# Reading a nanobody interface, one mutation at a time

The target is an AMP-dependent synthetase/ligase domain-containing protein from Bdelloidea; the sequence shown may be one domain of it.

Target sequence: MLFTFFFVFFIGYYGDEEKTREAIDQDGWLHTGDVGEWTSTGALKIIDRTKHIFKLSQGKYIAPERLEDVYVRSRWVSQIFVDGISTEQSVVAVVIPDEDYVRKHFKSTSKSVTSFADLCKDAKLNEIIFNDLYKLAEKYKLKSYETLSDIYIHPELFSQNNGLLTVTLKTRRTNARQNFEPIIKSLYDVDRRKVNNIE

The binder is a nanobody, a single antibody domain that reaches its target mainly through three loops, CDR1, CDR2 and CDR3. Residues are numbered sequentially along each chain.

Starting binder sequence: QVQLVESGGGLVQAGGSLRLSCAASGSTFDRLSVGWYRQAPGKQRDFLAVIAIFGSTSYADSVKGRFTISRDNAKNTAYLQMNSLKVEDTAVYYCAAGLRVNYPPSYWGQGTQVTVSS

Folding the sequences together gives this model.
């Protein structure tokens, strides 16, 4: 079934055998640059692009757009960027909250908090959003390595102007990874507890 | 919904070793980070060590190199191996657990006494 599906999808360019050979590997498979999975009903679902797949430790692969599609279902979330480091065993995320939803449903513990950027620094809001994302991971039966181990709350939307979205409004993942690299690394840093001195 | 039970405490000579165990029940252990804390009489509770769900560890400077945290998810148990014990290590030792390694734990054990004699 899978072989027949790919053969029908790309039989070749009529009258151009050279392009056909360059697009098809020696086993007769067309490499679309997409990642798929079989559903419980036997359908092929496209879940990500091969160039965006990254590996965690222990041979676990992550399709970050698939996970983002689950986590963005949170009403607290406007945008989410799921990432990971190849030496780590789980994913983390940069989360841009939905400002209107936060202002309506979150009561700050400080009277001096007036900006959205200040709200994004609030530890209680961070906990609320993390717990909601954790519940989504449970609801959609994500694997343990697909469950967010930590998050960073960021106030600025990804856009074309800041170089984080394409013209088609897709995440420029290489740019986002570079932009947030120190933050992503810090989310895995278990020594960060010493700064917080939390009991 | 998660219960933590410490064991392995007791009396030990200075320079000796002791291994504490933290057995978890009631919830899925492999989803929790686990930490060890201690409290001497009249003092604040001190952080000692933490292990994330996938094994990354962090230690307080006062115990780094002497204490080793580990976990066995098949047994729902975390361990604290304590070597080169000092009289200053005398305290009640607590196991604690939570979803995020860098945030306050949500679950606490009742503690086990460790006494280091000179």
């Amino acid at each position: 079934m899978l072989f027949t599906f790919f053969f029908v999808f790309f039989i070749g360019y009529y009258g151009d055998e050279e392009k056909t050979r360059e697009a098809i590997d020696q086993d007769g498979w067309l490499h679309t640059g997409d990642v798929g999975e079989w559903t419980s009903t036997g359908a092929l679902k496209i879940i990500d692009r091969t160039k965006h797949i990254f590996k965690l430790s222990q041979g676990k692969y992550i399709a970050p757009e698939r996970l983002e599609d689950v986590y963005v279902r949170s009403r607290w979330v406007s945008q989410i960027f799921v990432d990971g480091i190849s030496t780590e065993q789980s994913v983390v995320a940069v989360v841009i909250p939905d400002e209107d939803y936060v202002r309506k449903h979150f009561k700050s513990t400080s009277k001096s908090v007036t900006s959205f950027a200040d709200l994004c620094k609030d530890a209680k809001l961070n906990e609320i959003i993390f717990n909601d994302l954790y519940k989504l991971a449970e609801k959609y039966k994500l694997k343990s390595y697909e469950t967010l181990s930590d998050i960073y709350i960021h106030p600025e939307l990804f856009s074309q102007n800041n170089g984080l979205l394409t013209v088609t409004l897709k995440t420029r993942r290489t740019n986002a990874r570079q932009n947030f690299e120190p933050i992503i690394k810090s989310l895995y840093d278990v020594d960060r507890r010493k700064v917080n001195n939390i009991e | 919904q998660v219960q933590l039970v410490e064991s392995g405490g007791g009396l030990v000579q200075a320079g000796g070793s002791l291994r504490l165990s933290c057995a978890a029940s009631g919830s899925t252990f492999d989803r929790l980070s686990v930490g060890w804390y201690r409290q001497a009489p009249g003092k604040q509770r001190d952080f000692l060590a933490v292990i994330a769900i996938f094994g990354s560890t962090s230690y307080a400077d006062s115990v780094k190199g002497r204490f080793t945290i580990s976990r066995d998810n098949a047994k729902n148990t975390a361990y604290l191996q304590m070597n080169s014990l000092k009289v200053e290590d005398t305290a009640v030792y607590y196991c604690a657990a939570g979803l995020r390694v860098n945030y306050p734990p949500s679950y606490w054990g009742q503690g086990t006494q460790v006494t280091v004699s000179s």

The structures here are computed, and every effect on binding comes from a structure prediction model, not from a laboratory test.

In the starting pose, binder Arg31 in CDR1 hydrogen-bonds to target Tyr134. In CDR2, Phe54 lies against target Gln89, Ser90 and Ser144, while Ser58 meets Val190 and Asp191. CDR3 supplies the rest: Leu99 covers target Phe130 and Tyr134, Arg100 forms a salt bridge with Asp150 and a hydrogen bond with Asn126, and Asn102 bonds to the backbone of Asp189. The target thus offers greasy, aromatic and acidic patches side by side.

Each problem compares a mutant with the reference, the best design so far. Try to answer before reading on.

## p.Arg31Tyr

Would the p.Arg31Tyr mutant bind the target less well than the reference?

Prediction: Yes, far less well. The reference stays unchanged. Arg31, in CDR1, hydrogen-bonds to target Tyr134; the model finds no dependable position for Tyr31. A likely reason is that tyrosine lacks arginine's positive charge.

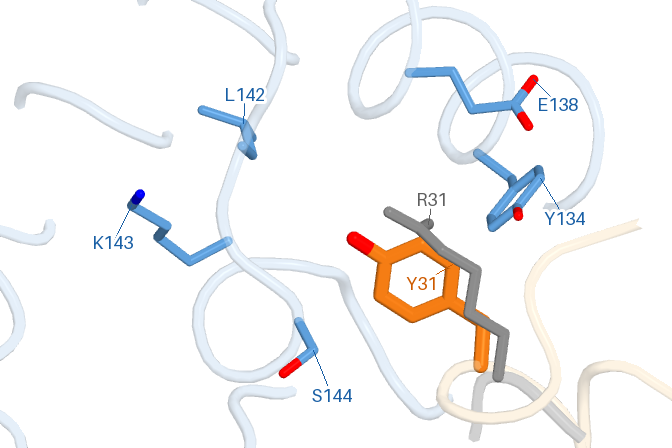
Close-up of p.Arg31Tyr, old side chain gray and new one orange, with target residues including Tyr134, Leu142 and Ser144 in blue. Here and below, any dashes link polar atoms that lie close in one sampled model; only those that persist from model to model count as bonds in the text.

## p.Ser56Lys/p.Tyr103Arg

Will p.Ser56Lys in CDR2 and p.Tyr103Arg in CDR3 let the binder engage the target more strongly?

Prediction: Yes, more strongly. This mutant becomes the reference. Ser56 only grazes target Val190, whereas Lys56 forms a salt bridge with Glu88, hydrogen-bonds to the backbone of Tyr188 and lies against Val190. Tyr103 gives up a hydrogen bond to Asn126, and Arg103 makes only slight contact there. Nearby, binder Arg100 gains a salt bridge with target Glu127. Lysine's charge plausibly suits acidic Glu88, but the two mutations are not separated.

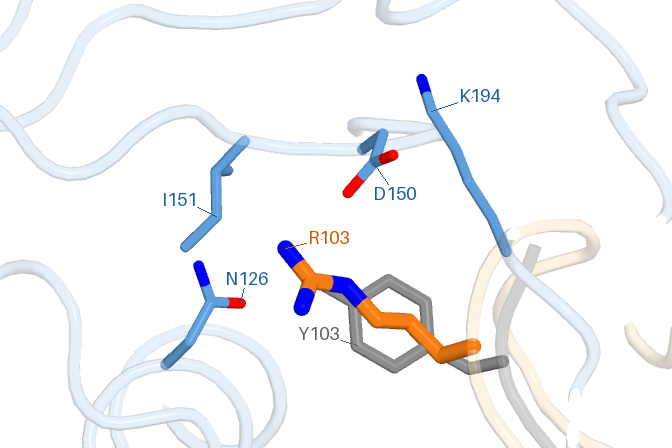
Close-up of p.Tyr103Arg with target Asn126, Asp150, Ile151 and Lys194.

## p.Asn102Gly/p.Ser106Asp

What does pairing p.Asn102Gly with p.Ser106Asp, both in CDR3, do to the strength of the complex?

Prediction: It weakens it. The reference is kept. Asn102 hydrogen-bonds to the backbone of target Asp189 and Asp191; Gly102 has no side chain to do so and leaves only faint contacts. Ser106 lies at the margin near Glu127, and Asp106 finds no lasting partner. The whole pose shifts, and Phe54 loses its packing on Ser90 and Ser144. The missing asparagine side chain may contribute, though the pair hides each mutation's share.

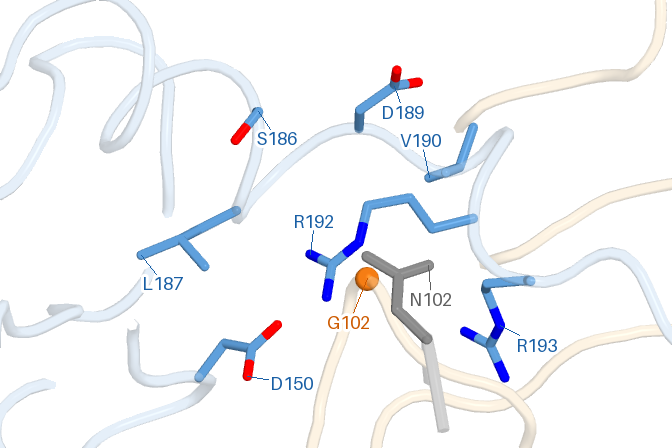
Close-up of p.Asn102Gly with target residues including Asp189, Val190 and Arg192.

## p.Phe54Tyr

Could you kindly advise me whether p.Phe54Tyr, in CDR2, weakens or strengthens the grip of this binder on the target?

Prediction: Neither; the grip is essentially unchanged, and the reference remains. Phe54 rests on target Gln89, Ser90 and Ser144. Tyr54 keeps only the packing on Gln89, while its backbone hydrogen-bonds to that same residue. Both side chains are aromatic and similar in size, which may explain the tolerance.

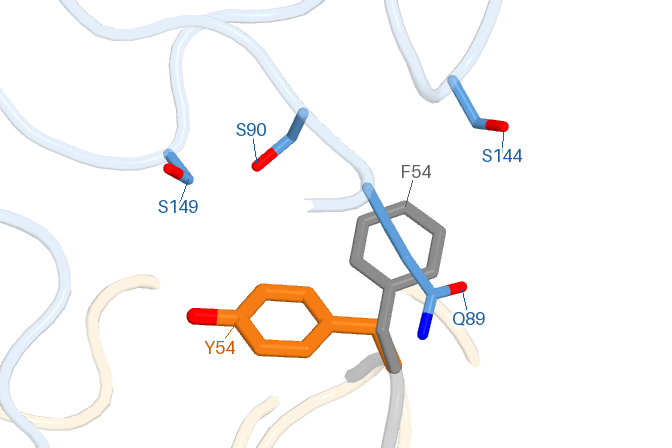
Close-up of p.Phe54Tyr with target Gln89, Ser90, Ser144 and Ser149.

## p.Arg103Asn/p.Pro105Phe

Would the p.Arg103Asn/p.Pro105Phe mutant, changed twice in CDR3, bind the target less well than the reference?

Prediction: No, about as well. The reference is not replaced. At this stage Arg103 has only light contact with target Asn126, Asp150 and Ile151, and Asn103 has equally light contact with Glu127. Neither Pro105 nor Phe105 holds a steady contact. With so little at stake at either position, a small effect is unsurprising, although opposing effects could also cancel.

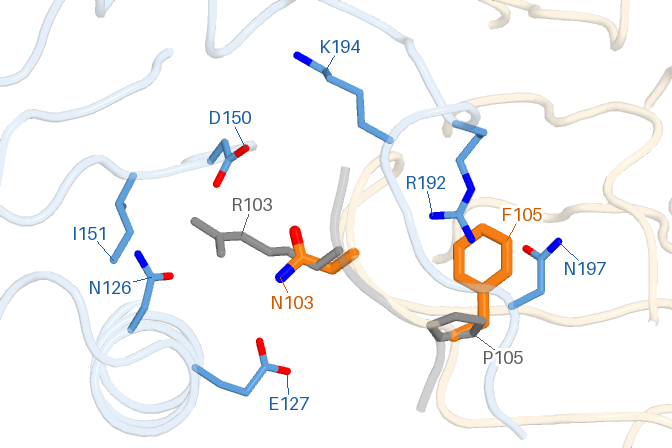
Close-up of p.Arg103Asn/p.Pro105Phe with target residues including Glu127, Asp150 and Arg192.

## p.Ile53Tyr

Will p.Ile53Tyr, in CDR2, let the binder engage the target more strongly?

Prediction: No, less strongly. The reference stands. Ile53 has no lasting target contact, while Tyr53 hydrogen-bonds to the backbone of Thr147 and lies on Ser149. Yet contacts disappear elsewhere: Phe54 leaves Ser144, Leu99 leaves Phe130, and Arg100 no longer packs on Asp150. The bulkier tyrosine perhaps gains its own contacts at its neighbors' expense.

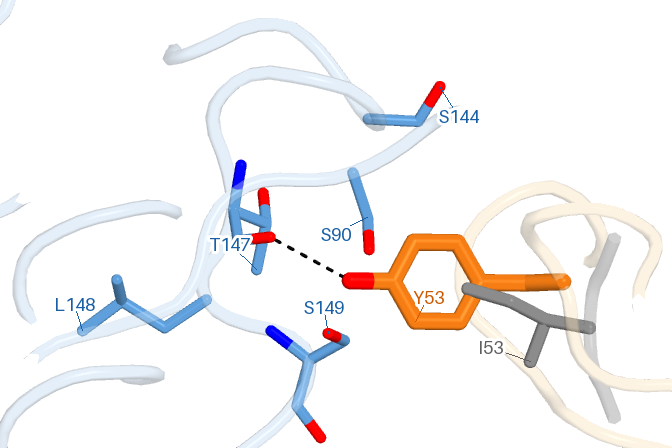
Close-up of p.Ile53Tyr with target residues including Ser144, Thr147 and Ser149.

## p.Pro104Gly

What does p.Pro104Gly, in CDR3, do to the strength of the complex?

Prediction: It weakens it, so the reference is retained. Neither Pro104 nor Gly104 keeps a steady target contact, so the contacts do not explain the loss. One possibility is that glycine makes the loop more flexible than proline does.

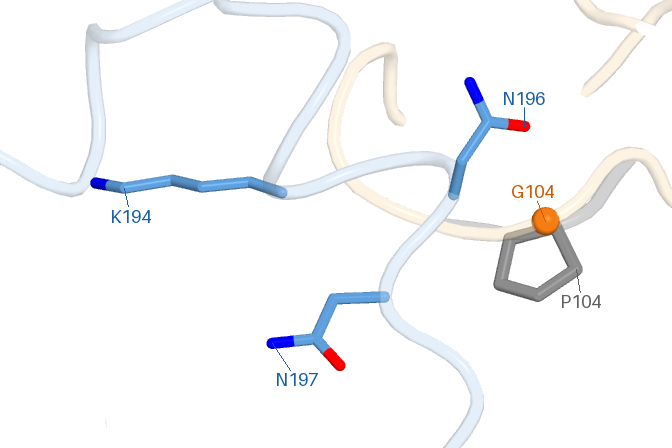
Close-up of p.Pro104Gly with target Lys194, Asn196 and Asn197.

## p.Lys56Tyr/p.Ser58Trp

Could you kindly advise me whether p.Lys56Tyr/p.Ser58Trp, both in CDR2, weakens or strengthens the grip of this binder on the target?

Prediction: It weakens it greatly. The reference is unchanged. Lys56 holds target Glu88 and the backbone of Tyr188; Tyr56 turns instead to target Ser57, Gln58 and Gln89. Trp58 still packs on Val190, as Ser58 does. The pose shifts, with Phe54 moving from Ser90 to Tyr145 and Val101 leaving Val190. Losing lysine's charge beside Glu88 is a plausible cost, but tryptophan's bulk could matter as well.

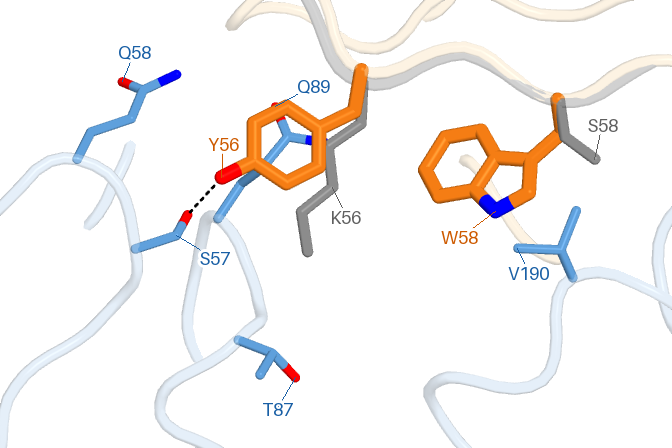
Close-up of p.Lys56Tyr/p.Ser58Trp, the old binder laid onto the new pose, with target residues including Ser57, Gln89 and Val190.

## p.Thr28Ser

Would the p.Thr28Ser mutant, altered in CDR1, bind the target less well than the reference?

Prediction: No, about as well. The reference stays in place. Neither Thr28 nor Ser28 has a steady target contact. The swap is also mild, since both side chains are small and carry a hydroxyl, which fits the flat result.

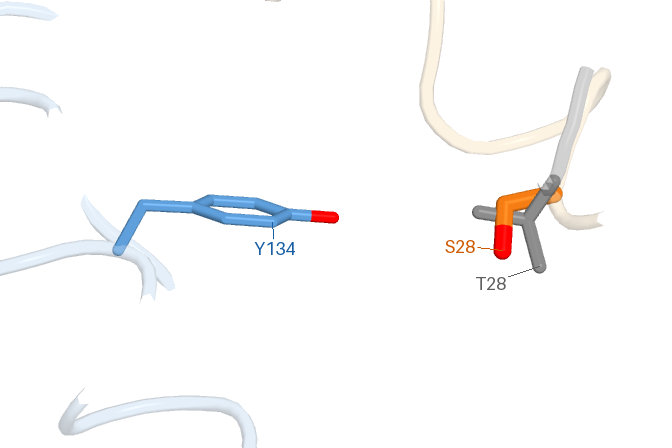
Close-up of p.Thr28Ser with target Tyr134.

## p.Val101Pro

Will p.Val101Pro, in CDR3, let the binder engage the target more strongly?

Prediction: Yes, more strongly. This mutant is the new reference. Val101 lies against target Val190; Pro101 does the same, and its backbone also hydrogen-bonds to Arg192. Elsewhere, Arg31 bonds to the backbone of Leu142, the backbone of Phe54 bonds to Gln89, and Asn102 reaches Val195. Proline stays nonpolar against Val190, and its stiffer backbone may help hold the loop in place.

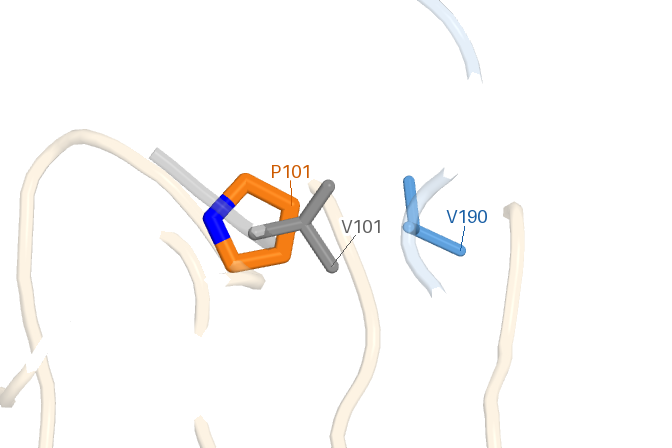
Close-up of p.Val101Pro with target Val190.

## p.Arg31Gln/p.Ser58Pro

What does p.Arg31Gln in CDR1 with p.Ser58Pro in CDR2 do to the strength of the complex?

Prediction: It weakens it greatly. The reference survives. Arg31 now bonds to the backbone of target Leu142 and to Thr147, and packs on Ser144; Gln31 merely brushes Tyr134. Pro58 keeps Ser58's contact with Val190. The pose shifts, and Lys56 loses its bond to the backbone of Tyr188. Glutamine's lack of charge may hurt, but the proline's part cannot be excluded.

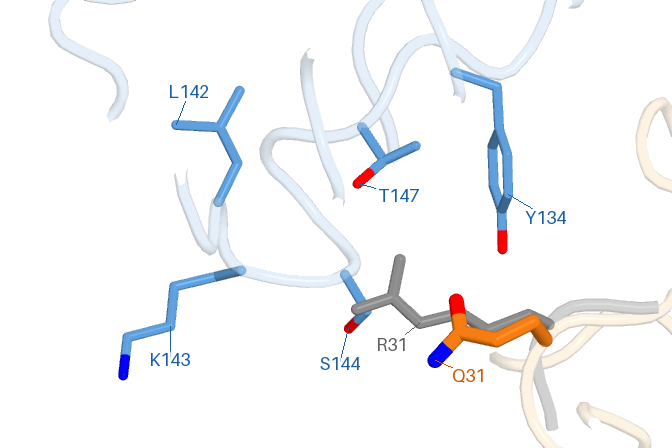
Close-up of p.Arg31Gln with target residues including Tyr134, Leu142 and Thr147.

## p.Leu99Val

Could you kindly advise me whether p.Leu99Val, in CDR3, weakens or strengthens the grip of this binder on the target?

Prediction: It weakens it greatly, leaving the reference as it was. Leu99 and Val99 both pack on target Phe130 and Tyr134, so the partners alone do not reveal the problem. The pose shifts, however: Phe54 leaves Ser90, and Lys56 loses both its packing on Val190 and its bond to the backbone of Tyr188. Valine is smaller, and probably fills the space beside the two aromatic rings less well.

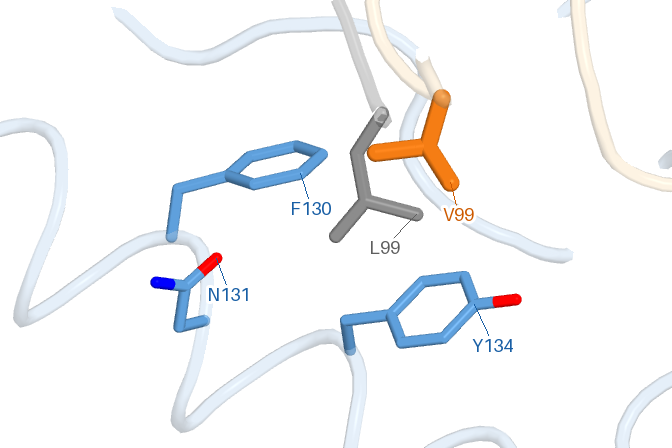
Close-up of p.Leu99Val with target Phe130, Asn131 and Tyr134.

## p.Pro101Glu

Would the p.Pro101Glu mutant, altered in CDR3, bind the target less well than the reference?

Prediction: Yes, less well. The reference holds. Pro101 packs on target Val190 and its backbone bonds to Arg192; Glu101 has only weak contact with Val190 and Arg193. New contacts appear elsewhere, including a bond from Ser58 to Asp191, but they do not rescue the prediction. A charged side chain is probably a poor match for nonpolar Val190.

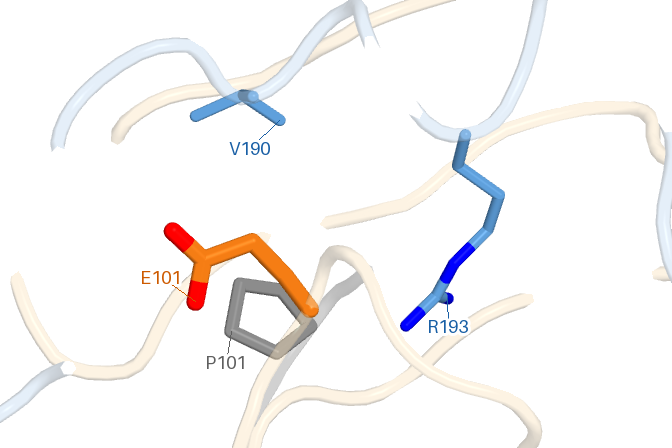
Close-up of p.Pro101Glu with target Val190 and Arg193.

## p.Lys56Glu/p.Arg103Tyr

Will p.Lys56Glu in CDR2 with p.Arg103Tyr in CDR3 let the binder engage the target more strongly?

Prediction: No, far less strongly. The reference is kept. Lys56 pairs with target Glu88, and Arg103 now forms a salt bridge with Asp150, while its backbone bonds to Arg192. The model places neither Glu56 nor Tyr103 with confidence. Both mutations remove a positive charge facing an acid, a plausible cause that cannot be divided between them.

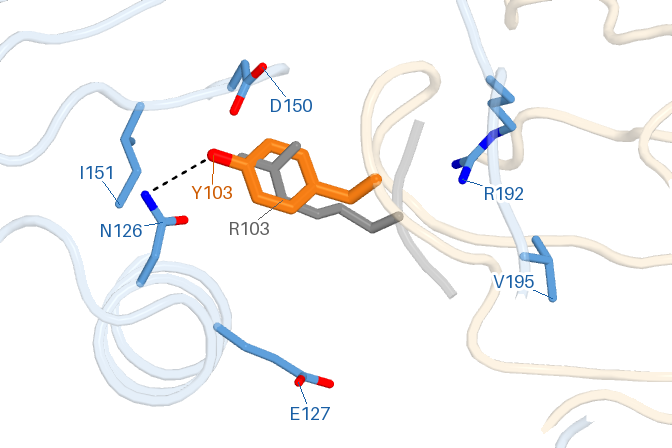
Close-up of p.Arg103Tyr with target residues including Asn126, Asp150 and Arg192.

## p.Pro105Tyr

What does p.Pro105Tyr, in CDR3, do to the strength of the complex?

Prediction: It weakens it. The reference is not displaced. Pro105 now rests on target Ile198, whereas Tyr105 packs on Arg192, and Arg31 loses its bond to the backbone of Leu142. Tyrosine's larger size may disturb the fit here.

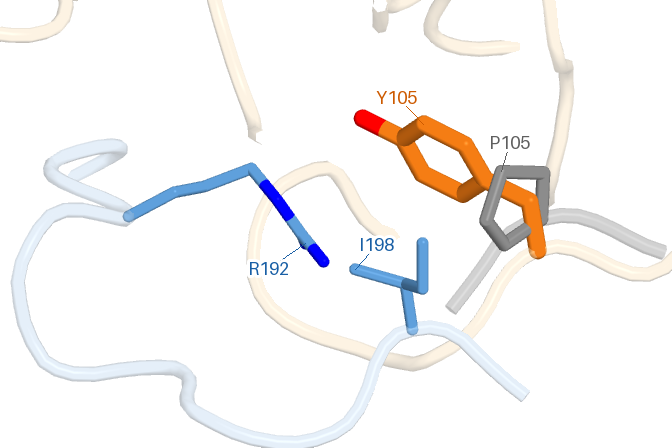
Close-up of p.Pro105Tyr with target Arg192 and Ile198.

## p.Arg100Thr

Could you kindly advise me whether p.Arg100Thr, in CDR3, weakens or strengthens the grip of this binder on the target?

Prediction: It weakens it greatly, and the reference remains. Arg100 forms salt bridges with target Glu127 and Asp150, hydrogen-bonds to Asn126 and packs on Phe130. Thr100 keeps only the Phe130 contact. Threonine is short and uncharged, so it cannot replace the salt bridges, which probably accounts for much of the loss.

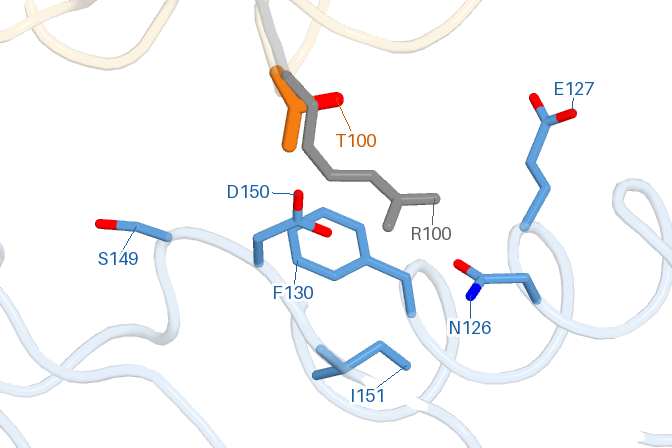
Close-up of p.Arg100Thr with target residues including Asn126, Glu127, Phe130 and Asp150.

## p.Arg31Asn/p.Leu99Ile

Would the p.Arg31Asn/p.Leu99Ile mutant, changed in CDR1 and CDR3, bind the target less well than the reference?

Prediction: Yes, far less well. The reference is unchanged. Arg31 holds target Leu142, Ser144 and Thr147, and Leu99 covers Phe130 and Tyr134; neither replacement settles into a reliable position. Asparagine's missing charge may matter, but the isoleucine could contribute too.

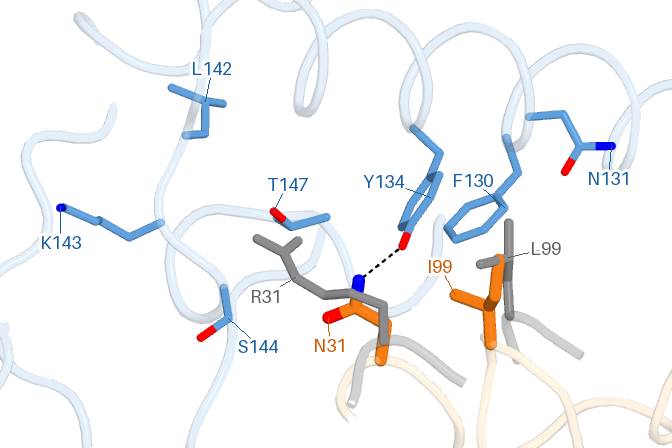
Close-up of p.Arg31Asn/p.Leu99Ile with target residues including Phe130, Tyr134, Leu142 and Thr147.

## The best design

The best design carries p.Ser56Lys, p.Val101Pro and p.Tyr103Arg, and is predicted to bind far better than the start.

Final binder sequence: QVQLVESGGGLVQAGGSLRLSCAASGSTFDRLSVGWYRQAPGKQRDFLAVIAIFGKTSYADSVKGRFTISRDNAKNTAYLQMNSLKVEDTAVYYCAAGLRPNRPPSYWGQGTQVTVSS

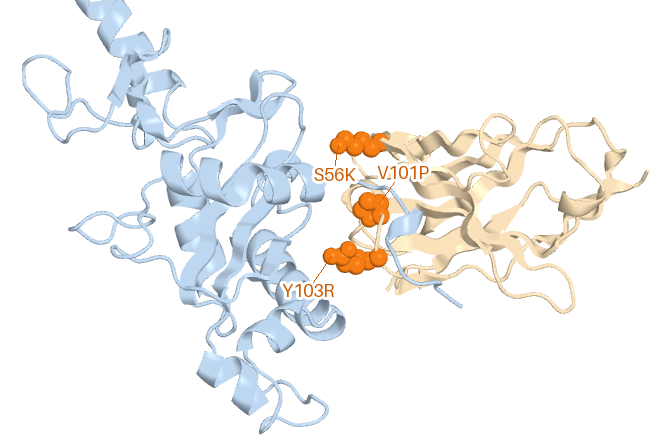
The whole final complex, target pale blue and binder pale orange, with the side chains that differ from the start as orange spheres.

## What this target wants from a binder

The predictions favor positive charge facing the target's acids. Arg100 is the clearest case, set between Glu127 and Asp150. Lys56 opposite Glu88 also looks valuable, though it was only ever changed alongside another residue. Arg103 is less certain: asparagine was tolerated before the Asp150 salt bridge formed, and tyrosine was tested later only in a pair.

Arg31 is best kept. Tyrosine alone is predicted to be very costly, and glutamine and asparagine fare badly in pairs. Leu99 deserves the same care against Phe130 and Tyr134: even valine is predicted to cost a lot, and isoleucine does poorly in company.

Position 101 wants a compact, nonpolar side chain on Val190, with proline favored over valine and glutamate disfavored. Position 54 accepts either phenylalanine or tyrosine. Asn102 probably earns its place through the target backbone, although its glycine test included a second mutation.

It seems wise to avoid tyrosine at positions 53 and 105, and glycine at 104. Position 58 is unresolved, since tryptophan and proline were tried only in pairs, while position 28 tolerates serine. Above all, a new contact is no guarantee of a better prediction: Tyr53 gains partners while its neighbors lose theirs.